The binder covered a patch of phosphopantetheine adenylyltransferase made up of an exposed, largely hydrophobic β-strand and the helices and loops on either side of it. All structures and binding effects described here came from computation, not from measurement.

Target sequence: MFRKVVIGGTFNMIHRGHKRILETGLQLAKSAIIGLTSDDFASRFRVEKVIPYEKRRENLEKFLRSIGKPYEIVEIMDSYGIATVDPEIDCIVVSEETLLRAEEINAIRFKKGLEKLTIVVVPILLAEDGKPISADRINSGEIDMEGRVLKR

Starting 66-residue minibinder: MSIREKFEAMKKELREVFIRHGVEEEDDDDFALIKKPSGKLKIIFKSDKYEEVPEWIEVVKKYLGL

A model of the two together, with the target as the first chain:
Amino acid sequence: MFRKVVIGGTFNMIHRGHKRILETGLQLAKSAIIGLTSDDFASRFRVEKVIPYEKRRENLEKFLRSIGKPYEIVEIMDSYGIATVDPEIDCIVVSEETLLRAEEINAIRFKKGLEKLTIVVVPILLAEDGKPISADRINSGEIDMEGRVLKR
Amino acid sequence: MSIREKFEAMKKELREVFIRHGVEEEDDDDFALIKKPSGKLKIIFKSDKYEEVPEWIEVVKKYLGL
Repeated sequence: MFRKVVIGGTFNMIHRGHKRILETGLQLAKSAIIGLTSDDFASRFRVEKVIPYEKRRENLEKFLRSIGKPYEIVEIMDSYGIATVDPEIDCIVVSEETLLRAEEINAIRFKKGLEKLTIVVVPILLAEDGKPISADRINSGEIDMEGRVLKR
Repeated sequence: MSIREKFEAMKKELREVFIRHGVEEEDDDDFALIKKPSGKLKIIFKSDKYEEVPEWIEVVKKYLGL
């Protein structure tokens, strides 16, 4: 069991895919530190509107409390955040789309003399129609937060 | 080939390996790949019996270049 897992994200709308990543991390670790993106950083590469940080944090805490493991949420202004500085972190959870980011974090940690993280890759969950569950598809009304296809 | 396409191809080939070793088909939809600091690979599936099947290691190396 890992000491502390780091998980980063915007968590604009917490869907089944986000829940899988968080649950996997806390099944493997004693505690989690969640890097929650600032409003400015979160909006740089997104077309959809980002819910305010405070609301995203509130929604995330509601879900994390249901898991029942110790956690801390920290605001991050980039994709590396606390993951490149905290020596107590020994694990990172990513998807296949963010695997390269985890390798970059480990390169930075190695250069700083920090222990490399164990990388856990959780595959992206697919909706009922075989396409990825994503916030864009939920916001457009194509699917719900569980990945069920909605009538349109 | 994108990383997503590599993962899908890898999943298909891993499924074939696991079926040959008695894994039921419905068990392959929920796995995690672990890369340790040493570079050593582990796979978590609903059962840990896959750690004893070295064929999956070669499949992962083939698609991800680990």

At the start, Leu33 and Lys35 in the binder's first strand formed backbone hydrogen bonds with target Val121 and Ile119. From the binder's first helix, Phe7 rested against target Glu96 and Val121, while binder Asp30 formed a salt bridge with target Arg20.

Carrying A32E, the binder was predicted to be weaker than the starting design, which stayed as the current lead. Binder Ala32, in the first strand, had grazed target Val120, Val121 and Val122, and the variant could not be placed reliably. A carboxylate probably suited those valines poorly.

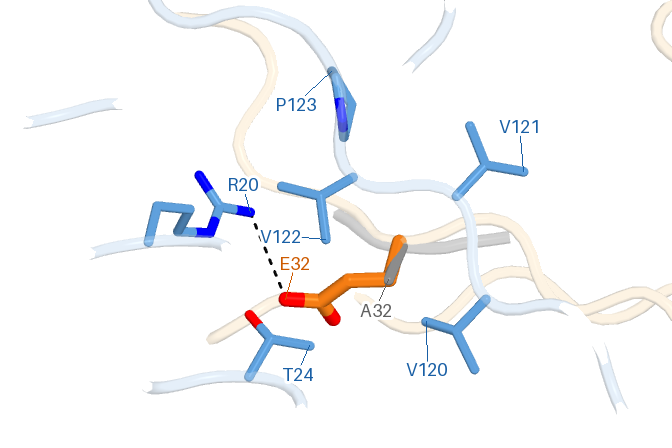
A32E near target Val120, Val121 and Val122, with the old side chain gray, the new one orange and target residues blue. Dashes in these pictures mark polar contacts in a single prediction; the text goes by what most predictions agree on, which may be fewer bonds.

The binder with F7N+I34R was predicted to underperform the current lead by a wide margin. Binder Phe7 had lain against target Glu96 and Val121, and Ile34 had brushed the target strand. No dependable pose emerged, and either polar replacement could have been responsible.

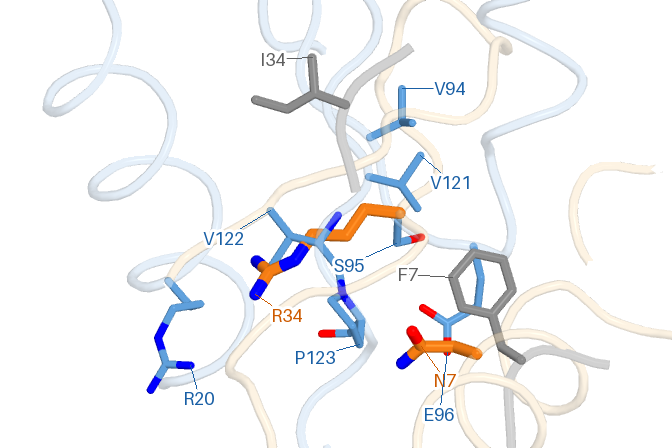
F7N+I34R laid onto the earlier design's pose, near target Glu96 and Val121.

The next round logged V53K. Predicted affinity improved greatly, and the variant became the current lead. Neither side chain at this binder loop position held a steady target contact. Binder Lys11 gained a hydrogen bond to the backbone of target Ile124, so the effect may have been indirect.

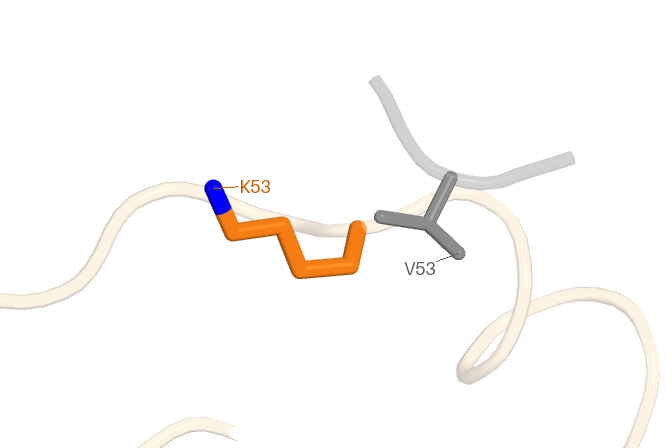
V53K, with no target residue close enough to be drawn.

With R4L+S47D, the binder was predicted to be stronger, and both mutations were kept. In the current lead, binder Arg4 had only skimmed target Glu97, whereas Leu4 packed against Glu96 and Glu97, presumably along their nonpolar portions. Binder loop residue 47, previously without steady contact, gained a backbone hydrogen bond to target Gln27. Either could have helped.

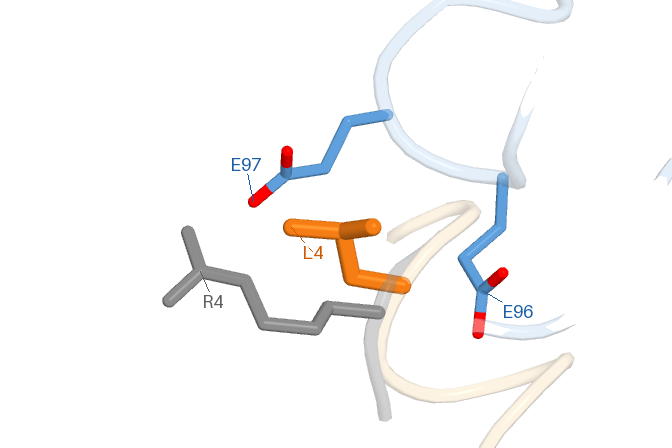
R4L beside target Glu96 and Glu97.

The binder with L33F+K46Y underperformed the current lead in the prediction. Binder Phe33 kept the backbone bond to target Val121 and added packing there, and loop residue Tyr46 settled against target Gln27. However, binder Asp30 lost a backbone hydrogen bond to target Arg20. The extra packing did not add up to a gain.

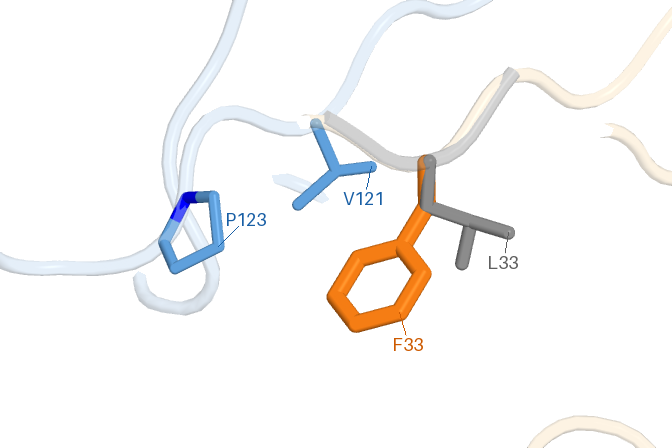
L33F beside target Val121 and Pro123.

K11A+D29R+I44F came next, leaving predicted affinity about the same and the current lead in place. Binder Ala11 gave up the lysine's salt bridge to target Glu96 and its packing on Pro123. Binder Arg29, replacing a loosely engaged loop aspartate, reached target Glu96, Leu126 and the Ile124 backbone, perhaps standing in for the lysine. Binder Phe44 added target Gln27 to an existing contact with target Leu28.

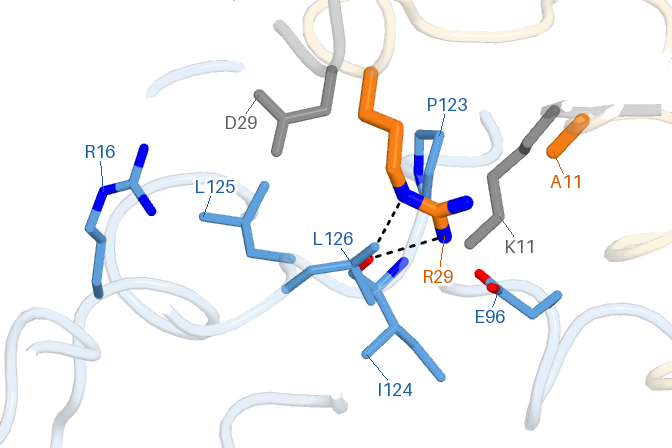
D29R and K11A near target Glu96, Pro123, Ile124 and Leu126.

Carrying K46P, the binder was predicted to be about as strong as the current lead and did not replace it. Binder Lys46 had only brushed target Glu23 and Gln27, and proline still brushed Gln27. Binder Asp30 again lost its backbone bond to target Arg20, at no evident cost.

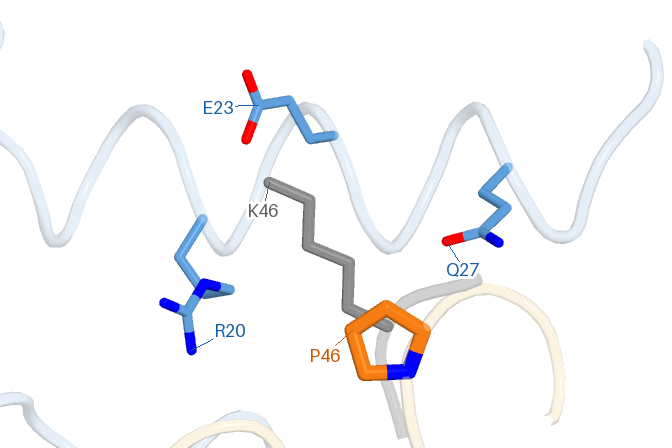
K46P near target Arg20, Glu23 and Gln27.

The binder with D28L+K35L+K46P was predicted to outbind the current lead and took its place. Binder Leu35 traded the lysine's salt bridge with target Glu103 for packing on Ile119 and Val121, keeping its backbone bond. Binder residue 28 had no steady contact before or after, and Pro46 remained peripheral. Leucine against a hydrophobic strand was the likeliest explanation, though it was not tested alone.

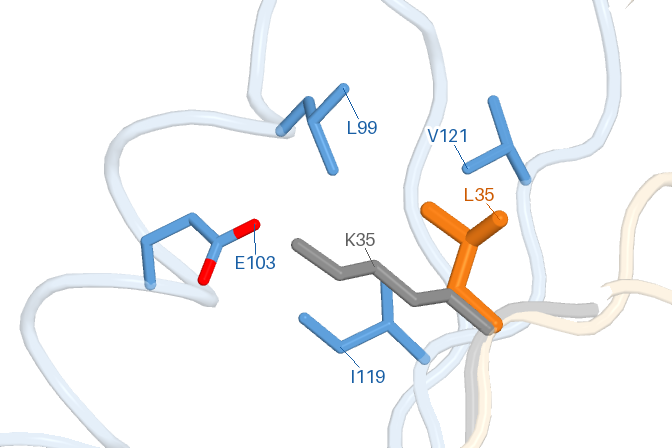
K35L among target Leu99, Glu103, Ile119 and Val121.

For F7L+K36L, computed affinity worsened sharply. Binder Phe7 by then spanned target Glu96, Leu99 and Val121, but leucine reached only Glu96. Binder Leu36, in the first strand, packed against target Thr118, which lysine had only grazed. The lost reach of the ring seemed the more likely cause.

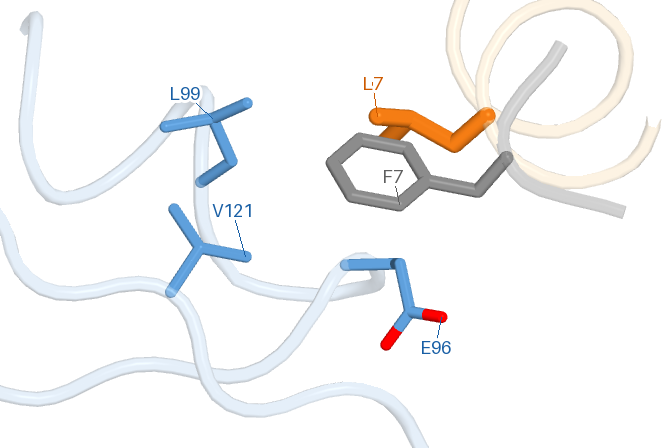
F7L near target Glu96, Leu99 and Val121.

With L33P, the binder was predicted to be weaker than the current lead. Binder Pro33 retained a backbone bond to target Val121 and packed against Val121 and Pro123, but binder Leu35 came off target Ile119. Proline has no backbone NH and fits strands poorly, so it may have distorted the pairing.

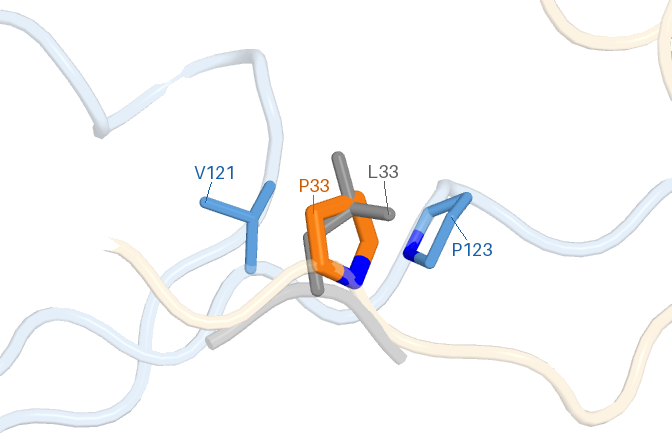
L33P beside target Val121 and Pro123.

The binder with F7L+L35A fell far short of the current lead in the prediction. Binder Leu7 again missed target Leu99 and Val121, while Ala35 kept its backbone bond but no longer packed on target Ile119 or Val121. Binder Lys11 also lost its bond to target Ile124. Shrinking both side chains probably left the hydrophobic patch poorly covered.

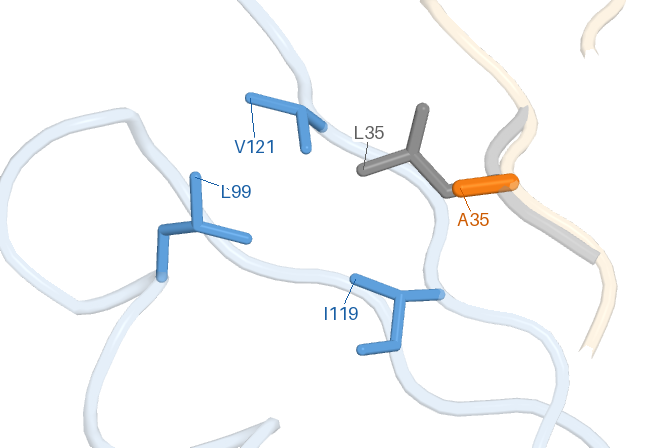
L35A near target Leu99, Ile119 and Val121.

The following round logged L33M+F45R+D47E, and predicted affinity worsened. Binder Met33 added packing on target Val121 to its backbone bond. In the binder loop, Arg45 lost the phenylalanine's faint contact with target Gln27, and Glu47 grazed Gln27 as aspartate had. These contacts did not explain the decline.

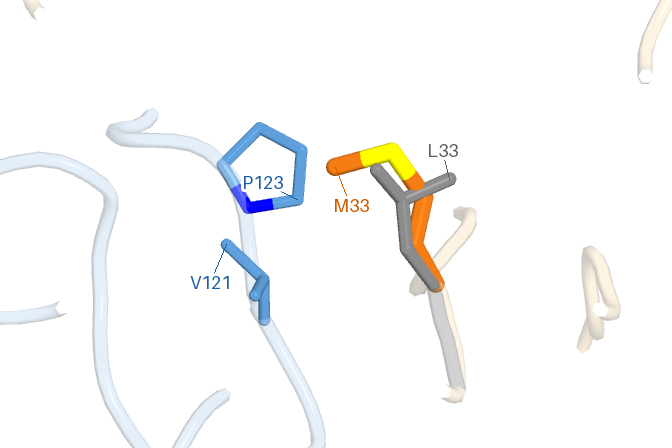
L33M beside target Val121 and Pro123.

Carrying F7K+L33I+K36D, the binder was predicted to be far weaker. Binder Lys7 replaced the ring's packing with a hydrogen bond to the backbone of target Glu96. Binder Leu4 lost its hold on target Glu96 and Glu97, and Lys11 its bond to target Ile124. Contacts at binder positions 33 and 36 were unchanged, which pointed toward a loosened first helix.

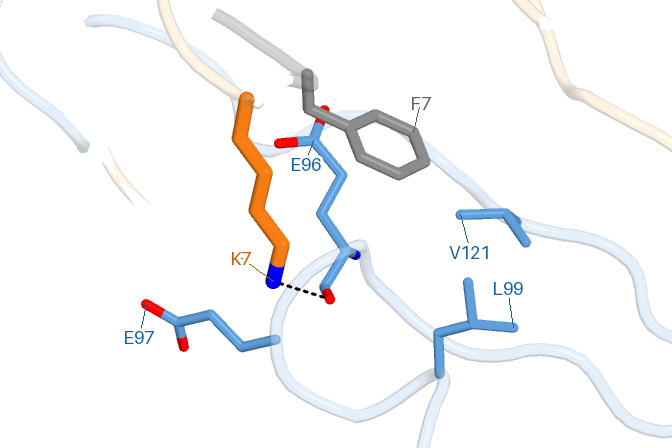
F7K near target Glu96, Glu97, Leu99 and Val121.

The binder with K36E roughly matched the current lead in the prediction and was not carried forward. Both side chains only skimmed target Thr118, so charge at this binder position appeared to matter little.

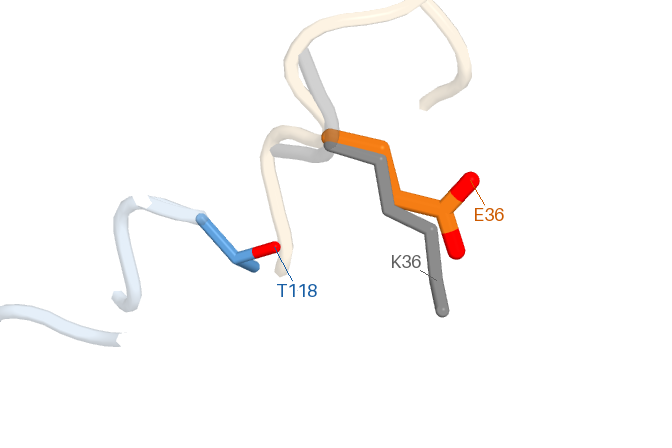
K36E beside target Thr118.

With L4F+F31D+K36L, modelled affinity dropped steeply. Binder Phe4 touched target Glu97 but no longer Glu96, and loop residue Asp31 gave up most of the phenylalanine's contact with target Pro123. Binder Leu36 again packed on target Thr118, while binder Pro37 slipped off target Leu117. The cost could not be assigned to any one mutation.

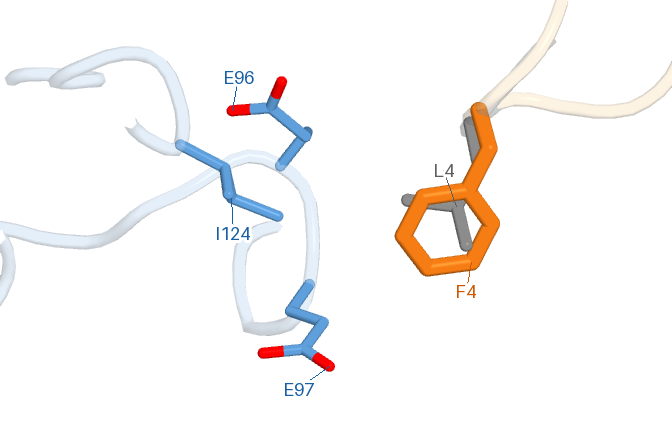
L4F near target Glu96, Glu97 and Ile124.

Carrying I34F+L35A+D47E, the binder was predicted to be much weaker than the current lead. Binder Phe34 reached target Phe2, Leu28 and Val120, but binder Ile44 lost target Leu28, perhaps crowded out by the ring. Binder Ala35 again forfeited packing on target Ile119 and Val121, and binder Glu47 had no steady contact.

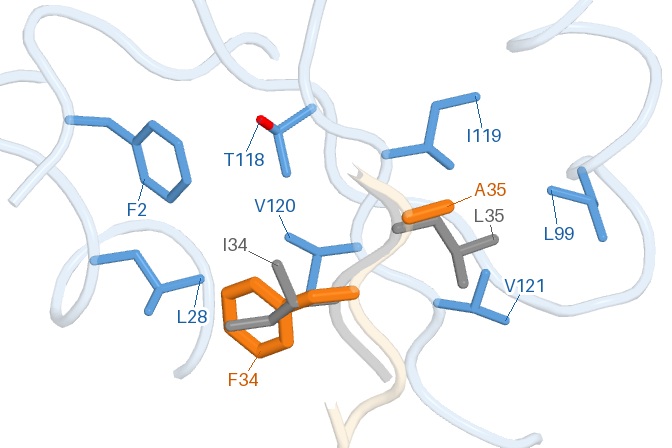
I34F and L35A near target Phe2, Leu28, Ile119, Val120 and Val121.

The binder with L4Q+F7L+L33Y was predicted to underperform the current lead badly. Binder Gln4 held no steady contact, and Leu7 once more reached only target Glu96. Binder Tyr33 added packing on target Val121, but binder Leu35 lost target Ile119. Reduced hydrophobic contact from the first helix was a plausible cause.

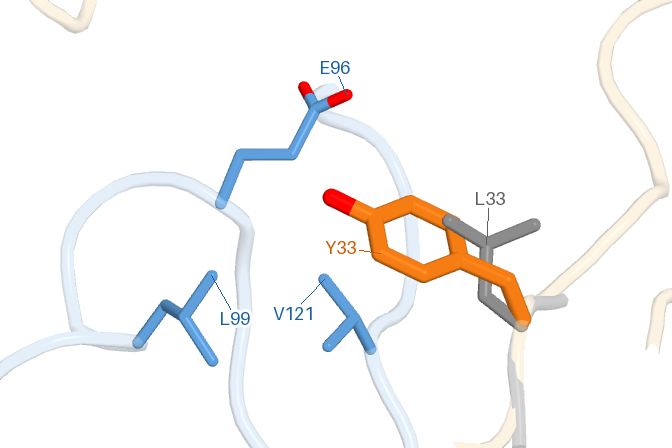
L33Y near target Glu96, Leu99 and Val121.

The best design came from the eighth round and carried R4L+D28L+K35L+K46P+S47D+V53K. It was predicted to bind far better than the starting design, with a confidently modelled interface.

Final sequence: MSILEKFEAMKKELREVFIRHGVEEEDLDDFALILKPSGKLKIIFPDDKYEEKPEWIEVVKKYLGL

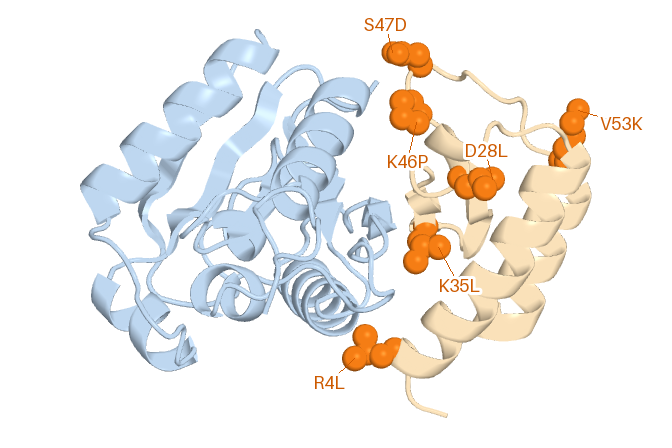
The final complex, with the target pale blue, the binder pale orange and side chains that differ from the start as orange spheres.

For this target, the predictions favored a binder strand paired through positions 33 and 35 with target Val121 and Ile119, with leucine at both. They also favored hydrophobic side chains on the binder's first helix: Ile3 on target Leu99, Leu4 on target Glu96 and Glu97, and an aromatic Phe7 spanning target Glu96, Leu99 and Val121. Every variant lacking Phe7 fared far worse, although each carried other mutations too.

Around that core, the favored design paired binder Lys11 with target Glu96 and the Ile124 backbone, and binder Asp30 with target Arg20. Nonpolar binder residues covered the edges, with Phe31 on target Pro123, Pro37 on target Lys116 to Thr118, and Ile44 on target Leu28. Binder Lys53 was favored despite having no steady target contact, while positions 36 and 46 each tolerated a substitution. The predictions argued against glutamate at binder position 32 and proline at 33 and, less directly, against alanine at 35 or bulkier side chains at 33 and 34.